# Swapping residues in a nanobody against an eCIS core domain-containing protein

The target is an eCIS core domain-containing protein from Actinoplanes nipponensis: MRTNRDVLDHGPGTPMTLENVQAIAGRMGIDLRDVDVVIITDPEEIRYLDHMDAGAYTPSELHGAQIRLGPASFADEESLAATIAHEHTHVRQQRDGEHLSRPLRELEDTAYASEGPALERLRDNQP

The starting nanobody, numbered sequentially along its chain: QVQLQESGGGLVQAGGSLRLSCTYSGQIFSTNAMGWFRQAPGKERETVATITLSGTITQYADAVKGRFTISRDNAKDTVYLEMNSLKPEDTAVYYCASDDVRGGRMTILNWGQGTQVTVSS

Modelled complex:
């Protein structure tokens, strides 16, 4: 897996823009209109993500509905798509209050399980 | 990891005021947020107010807008909830919460022990 540092140093495989994020989400049938999507530029936050071997995360509900995408999420189109599906699942889990009662492992398993079907939709809805 | 301790609860007459304090310790990243939640007997826990480390207020519950103010003093490692024009329906255990950055793809909440607020008529 490409790190956030590697993508910053050597360039992304898909555009690091909100327009691209929205286009990829749309091809998977994922609506991001009421989600604050942030592309991470802060170096401290990027180092933290690489320490955790992560390309993105969903912060707690204390931030509202938000998805934070590091450069590693933009390694290629399918990486971005899988990441969007994964983090959007966490946003839905927060909205439904699942995070208040379910173990984190269970929440992550569900988010990982969402990636395959989302990638199939992406491939089926080519531009 | 963040440890949280609430204080300032008590009994107050309707129309009165209270100030809740939440002292935190442990590592906090610049993107972390904190907030106040409450739970009345027989009801689900609900968000009251949330604030980022930089002081941006991200949420107030509709029921408390104009009456409650969340604020933060990073020099004292403390988040406050100033509660004015208190009503009997504000009676609840009030909990402080913060981001717990030990997680992976989803940040979870770390909770204080709670402080009782009772508003009598």
């Amino acid at each position: 897996m490409r790190t956030n540092r590697d993508v910053l140093d050597h360039g992304p495989g898909t555009p690091m823009t909100l327009e691209n994020v929205q286009a990829i989400a749309g091809r998977m049938g994922i609506d991001l209109r009421d989600v604050d999507v942030v592309i991470i530029t802060d170096p401290e936050e990027i180092r933290y993500l690489d320490h955790m071997d992560a390309g993105a995360y969903t912060p707690s509900e204390l931030h509202g509905a938000q998805i934070r995408l590091g450069p590693a999420s933009f390694a290629d189109e399918e990486s971005l798509a899988a990441t969007i599906a994964h983090e959007h699942t966490h946003v839905r889990q927060q909205r439904d209050g699942e995070h208040l009662s379910r173990p984190l492992r269970e929440l992550e398993d569900t988010a990982y399980a969402s990636e395959g079907p989302a990638l199939e939709r992406l491939r089926d809805n080519q531009p | 990891q963040v440890q949280l301790q609430e204080s300032g609860g008590g009994l107050v007459q309707a129309g009165g005021s209270l100030r809740l304090s939440c002292t935190y310790s442990g590592q906090i990243f610049s993107t972390n947020a904190m907030g106040w939640f409450r739970q009345a007997p027989g009801k689900e826990r609900e968000t009251v107010a949330t604030i980022t480390l930089s002081g941006t207020i991200t949420q107030y519950a509709d029921a408390v807008k104009g009456r409650f103010t969340i604020s933060r003093d990073n020099a004292k490692d403390t988040v406050y909830l100033e509660m004015n024009s208190l009503k009997p329906e504000d009676t609840a255990v009030y909990y402080c919460a913060s981001d717990d950055v030990r997680g992976g793809r989803m940040t979870i909440l770390n909770w204080g022990q709670g402080t009782q607020v009772t508003v009598s008529s």

All structures and binding outcomes here are predictions, with no measurements behind them.

## 1. G104A and T107M

The thing to know about G104A with T107M is that it weakens the predicted interaction. In the starting CDR3 loop, G104 grazes target M52 and Y57, while T107 pairs backbones with target T58 and rests against P59 and S60. The mutant has no reliable pose, so contacts cannot explain the loss. The starting sequence remains the working design.

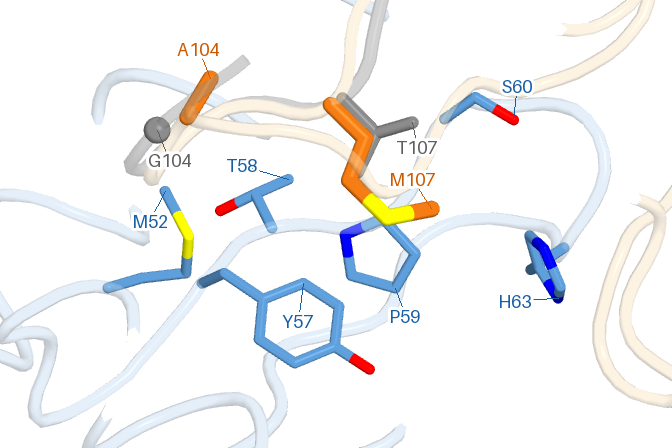
G104A and T107M near target M52, Y57 and T58, with old side chains gray, new ones orange and target residues blue. Each close-up shows one of several predicted models, with close polar atoms joined by dashes; the text follows the consensus of the predictions, so the two can differ.

## 2. I108L

With I108L, predicted target engagement improves. In CDR3, isoleucine packs against target L104, whereas leucine only brushes target S60 and H99. Moving the branch point away from the backbone might suit the loop, but the contacts don't explain the gain. I108L joins the working design.

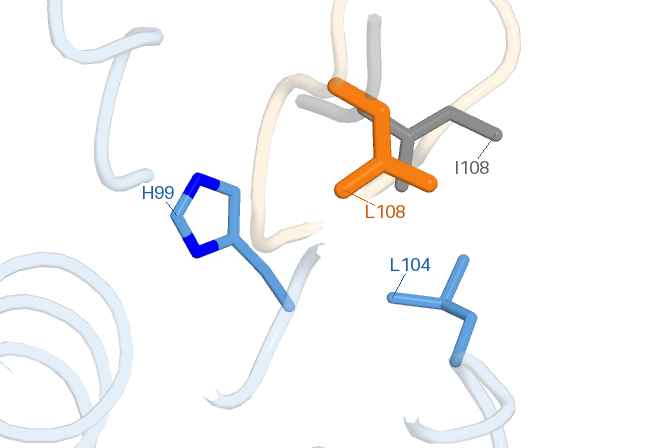
I108L beside target H99 and L104.

## 3. G104W

Taken alone, G104W is expected to bind less tightly than the working design. Tryptophan trades glycine's light contact with target M52 and Y57 for packing on target L104, and binder T107 gains a hydrogen bond to the target T58 backbone. Perhaps the bulk or lost flexibility costs the loop more than those contacts return. The swap is dropped.

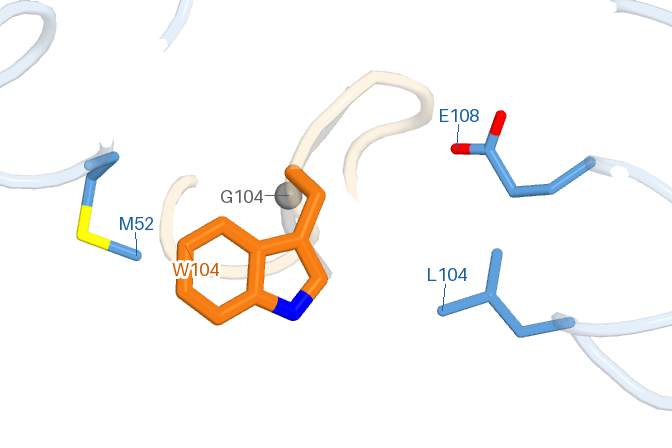
G104W with target M52, L104 and E108.

## 4. V101L, G104S and M106L

CDR3 takes V101L, G104S and M106L, and the predicted outcome is better binding. Position 101 exchanges a backbone hydrogen bond to target Y48 for packing against it, a natural role for leucine beside an aromatic ring. S104 touches the target only lightly. Where M106 reached target H90, Q94, H99 and L107, the shorter leucine sits against T58 and H90.

Binder R105 also gains packing on target A54, and binder T107 a hydrogen bond to the target T58 backbone. No swap can be credited separately, and all three carry forward.

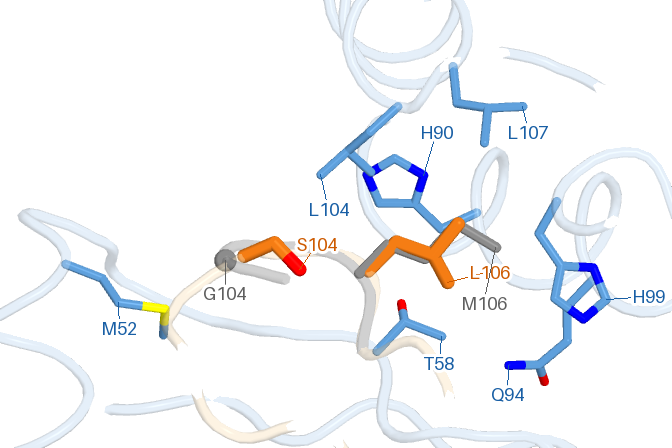
M106L and G104S among target M52, T58, H90, Q94 and H99.

## 5. T31S, N32Q and S54G

The T31S, N32Q, S54G mutant is predicted to engage the target far less strongly than the working design. In CDR1, S31 turns glancing contacts with target E45 and R68 into hydrogen bonds, while Q32 loses asparagine's faint contact with target H63. Position 54 in CDR2 has no lasting contact either way.

Binder R105 adds a backbone hydrogen bond to target E108, and binder L108 packs against target L104. These contacts don't explain the loss, which may involve loop shape. None of the swaps is kept.

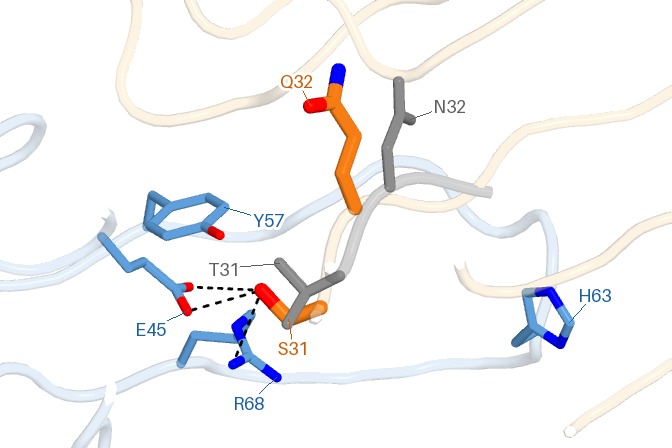
T31S and N32Q near target E45, Y57, H63 and R68.

## 6. T107A

T107A is predicted to make the nanobody a weaker binder. Alanine keeps the backbone pairing with target T58 and the packing on P59 and S60, but lacks the hydroxyl that also bonded to the T58 backbone. Losing that group plausibly outweighs new contacts from binder L101, S104 and R105. Threonine stays.

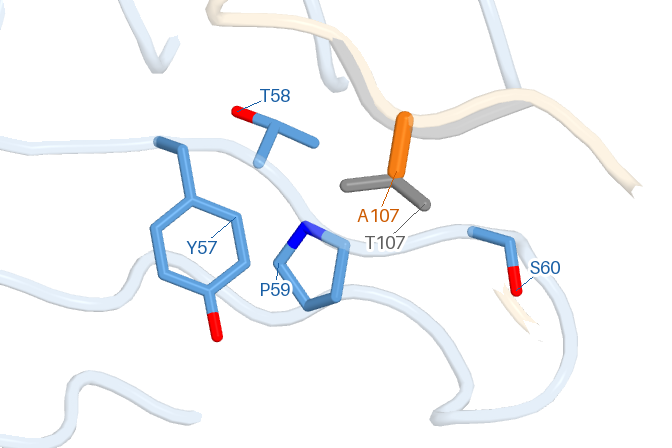
T107A against target Y57, T58, P59 and S60.

## 7. N32K, D100E and R102M

The main point about N32K, D100E and R102M is that together they greatly weaken the predicted interaction. K32 leaves target H63 to pack on Y48, while CDR3 positions 100 and 102 remain marginal contacts. The binder shifts: its I28 and T31 also meet target Y48, but its F29 loses target E44 and Y48, and its A33 loses target L62. That rearrangement looks like a poor trade, and the swaps are dropped.

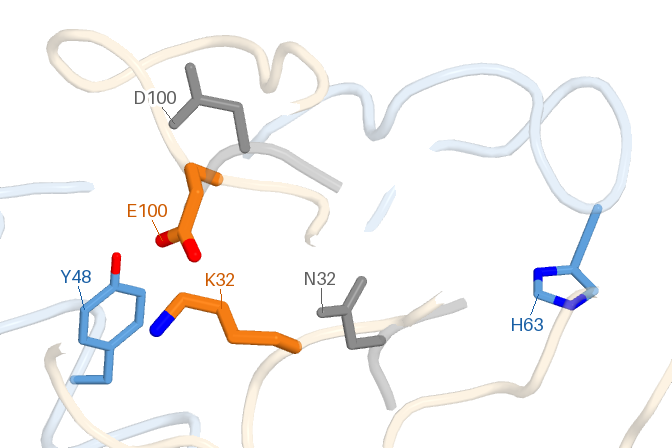
N32K and D100E with target Y48 and H63.

## 8. S104L, L106N and L109P

With S104L, L106N and L109P, predicted engagement falls sharply. No dependable pose emerges. Previously, binder S104 skimmed the surface, binder L106 lay against target T58 and H90, and binder L109 against target S60, E61 and L62. Added bulk, a polar amide replacing leucine, or proline's backbone restriction could each be responsible. The working design stands.

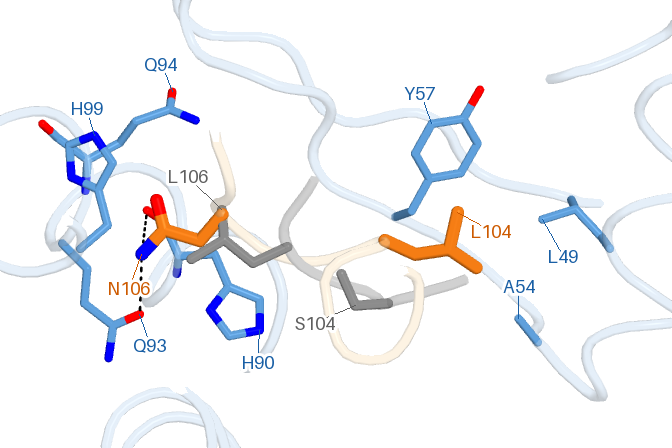
L106N and S104L near target A54, Y57, H90 and Q94.

## 9. F29Y, A33R and R105W

Taken together, F29Y, A33R and R105W give a mutant expected to bind far less tightly. It cannot be placed reliably and is discarded. In the working design, F29 contacts target E44 and Y48, and the small A33 fits against target L62 and H63. Binder R105 forms a salt bridge with target E87, which tryptophan cannot reproduce, though the CDR1 swaps may contribute too.

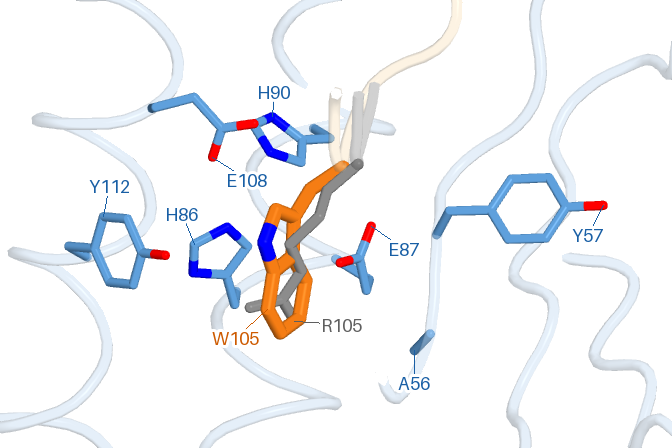
R105W among target H86, E87, H90 and E108.

## 10. R105L, L106M and L109I

The binder takes R105L, L106M and L109I, and predicted binding declines steeply. There is no trustworthy pose to inspect. Methionine was accommodated at 106 earlier, so suspicion falls more on losing the charge opposite target E87, or on reshaping the side chain against target S60, E61 and L62. Nothing carries forward.

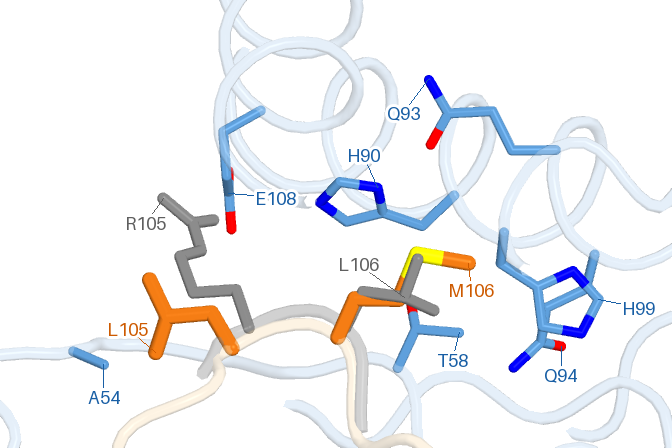
R105L and L106M near target A54, T58, H90 and E108.

## 11. S98L

The S98L mutant engages the target far less strongly in the predictions. Serine, at the base of CDR3, just brushes target L62. Leucine makes no persistent target contact, although binder R105 gains packing on target Y57. The interface offers little explanation; the larger side chain may disturb the loop's footing. Serine stays.

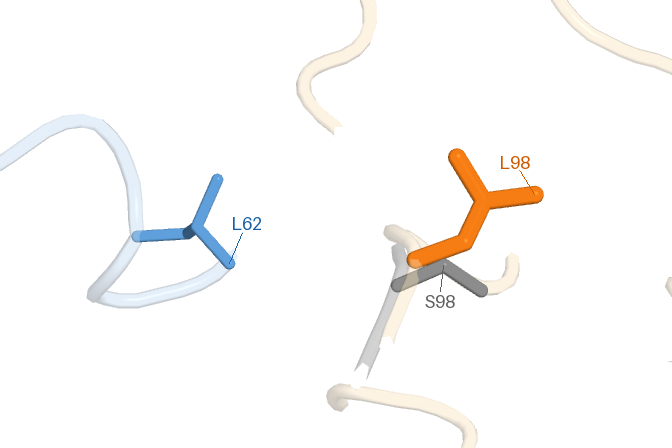
S98L beside target L62.

## 12. D100Y, L101F and T107S

D100Y, L101F and T107S are expected to make the binder much less potent at binding. Y100 loses aspartate's slight contact with target Y48, while F101 packs on target Y48 and Y57 and makes a backbone hydrogen bond to Y48. Binder S107 still pairs backbones with target T58, but loses the additional bond there and the packing on S60. Those losses may matter, but none is isolated. The swaps are dropped.

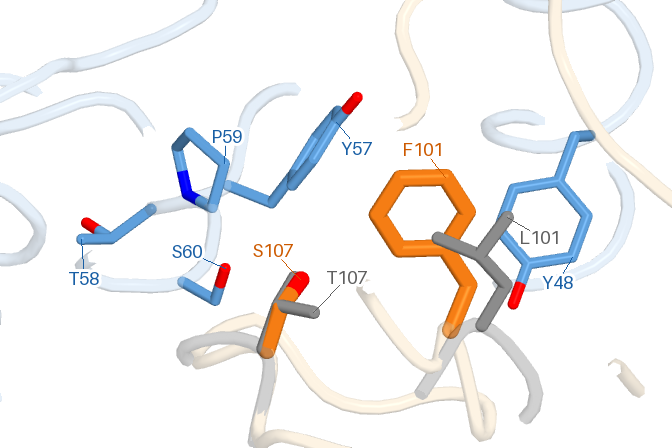
T107S and L101F with target Y48, Y57, T58, P59 and S60.

## 13. T31S and D99E

The thing to know about T31S with D99E is that it strengthens the predicted interaction. S31 again hydrogen-bonds to target E45 and R68. In CDR3, E99 keeps aspartate's bonds to target S60 and H63, and adds packing on S60 and a bond to its backbone, plausibly through its longer reach.

Binder S30 now bonds to target D42, and the binder R105 backbone to target E108, while binder T107 loses its additional bond to target T58. Both swaps join the working design, with the credit unresolved.

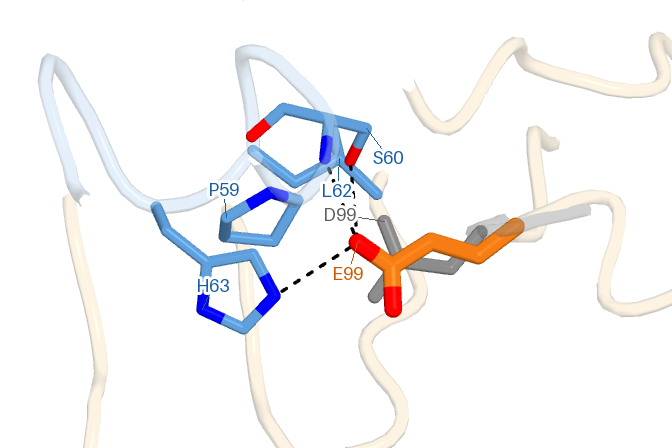
D99E beside target P59, S60, L62 and H63.

## 14. L106G

With L106G, predicted engagement is greatly reduced. Glycine removes the side chain that lay against target T58 and H90 and loosens the backbone. Either effect could unseat CDR3, though no reliable pose is available to check. Leucine stays.

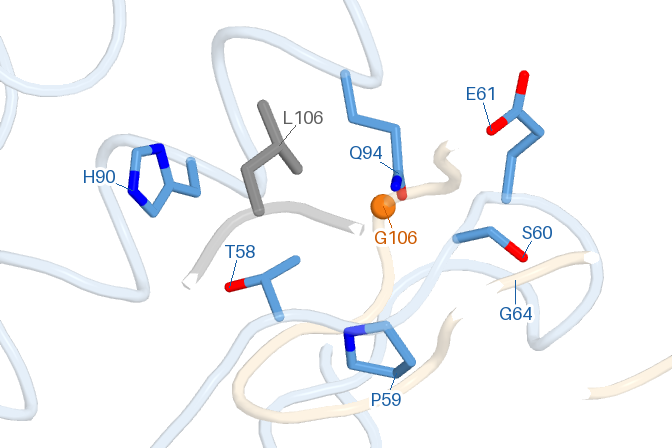
L106G laid onto the working design's pose, near target T58, H90 and Q94.

## 15. R105L

Taken alone, R105L is expected to bind far less tightly. Arginine packs on target A54 and H86 and forms a salt bridge with E87, while its backbone bonds to target T58 and E108. Leucine yields no dependable pose. This time the swap is isolated, suggesting that the site needs arginine's charge and reach. R105 is retained.

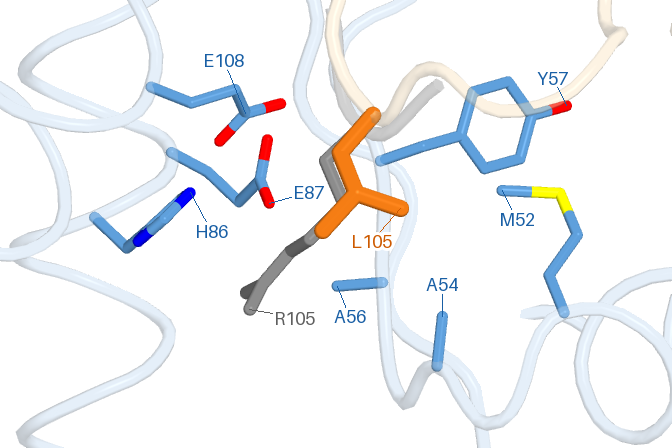
R105L among target A54, H86, E87 and E108.

## 16. T107V

The binder takes T107V, and predicted binding declines. Valine preserves the backbone pairing with target T58 and the packing on P59 and S60, and adds target Y57. Threonine's additional hydrogen bond is already absent, so lost contacts don't explain this. Its combination of polarity and branched shape may suit the site, and it stays.

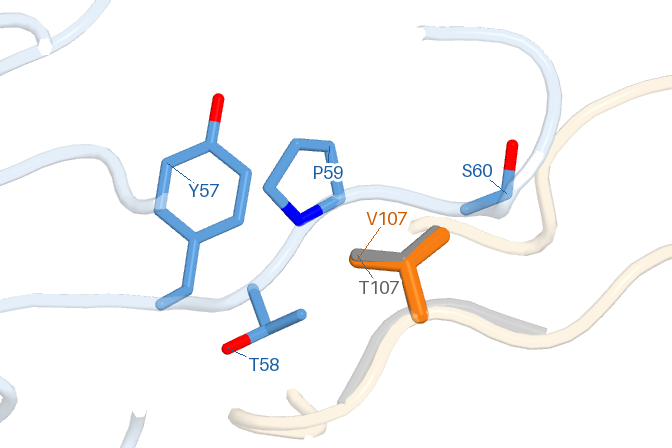
T107V against target Y57, T58, P59 and S60.

## 17. L101M and L106H

The L101M, L106H mutant is predicted to engage the target much less strongly. The leucines pack on target Y48 and on target T58 and H90, respectively, and their replacements give no reliable pose. A polar ring may fit poorly at 106, but methionine's share is unknown. Both leucines remain.

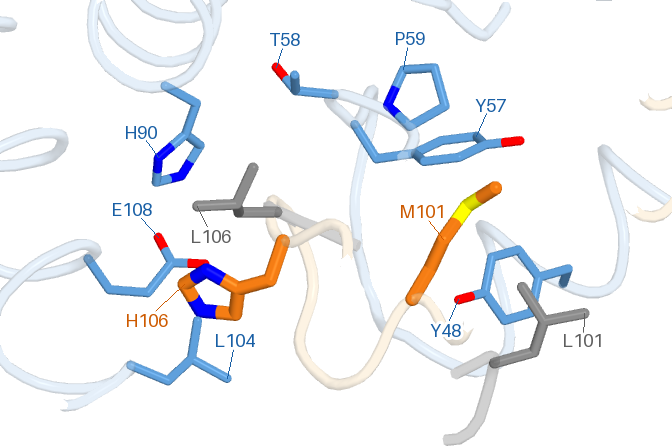
L106H and L101M laid onto the working design's pose, near target Y48, T58 and H90.

## 18. S31R, G103A and L108M

S31R, G103A and L108M are expected to make the nanobody a far weaker binder. R31 bonds to target Y57 instead of E45 and R68. A103 firms up glycine's contact with target M52, and M108 packs on target H99 and L104, as leucine does by this stage.

Binder L106 gains target Q94, but binder S30, L101 and L109 lose target D42, Y48 and E61, respectively. Disrupted CDR1 hydrogen bonding is one plausible cause. The swaps are dropped.

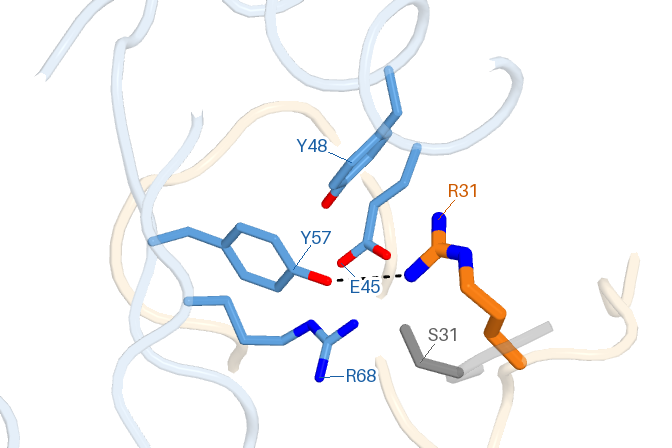
S31R near target E45, Y48, Y57 and R68.

## The final design and what the target wants

The best design carries T31S, D99E, V101L, G104S, M106L and I108L. It has a confidently modelled interface and is predicted to bind far better than the start.

Final sequence: QVQLQESGGGLVQAGGSLRLSCTYSGQIFSSNAMGWFRQAPGKERETVATITLSGTITQYADAVKGRFTISRDNAKDTVYLEMNSLKPEDTAVYYCASEDLRGSRLTLLNWGQGTQVTVSS

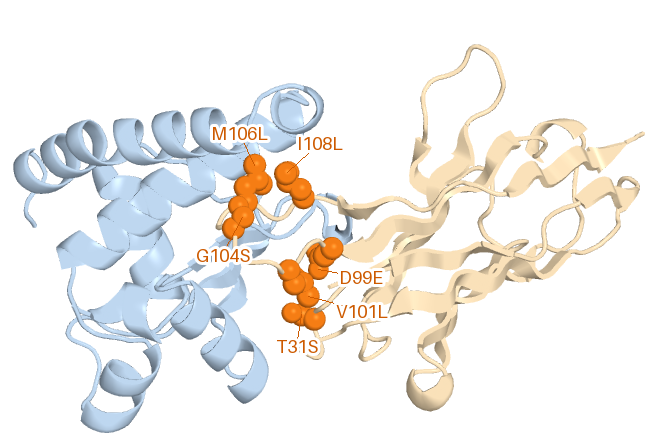
The final complex, with the target pale blue, the binder pale orange and side chains that differ from the start as orange spheres.

The predictions favor a CDR3 whose backbone pairs with target T58 through binder positions 105 and 107. Single swaps give the clearest guidance: arginine at 105 facing target E87, a packing side chain such as leucine at 106 against target H90, threonine at 107, leucine at 108, and serine over leucine at 98.

Combined swaps support glutamate at 99 for target S60 and H63, leucine at 101 for target Y48, a small residue at 104, and serine at 31 for target E45 and R68. In the modelled interface, binder F29 also covers target Y48, while binder A33, F37, T50 and L109 surround target L62, though none of these is tested alone.

The predictions argue against bulk at binder positions 98 and 104, removing the charge at 105, or stripping the side chain from 106. They also caution against simply chasing contacts, since several mutants gain some and still fare worse.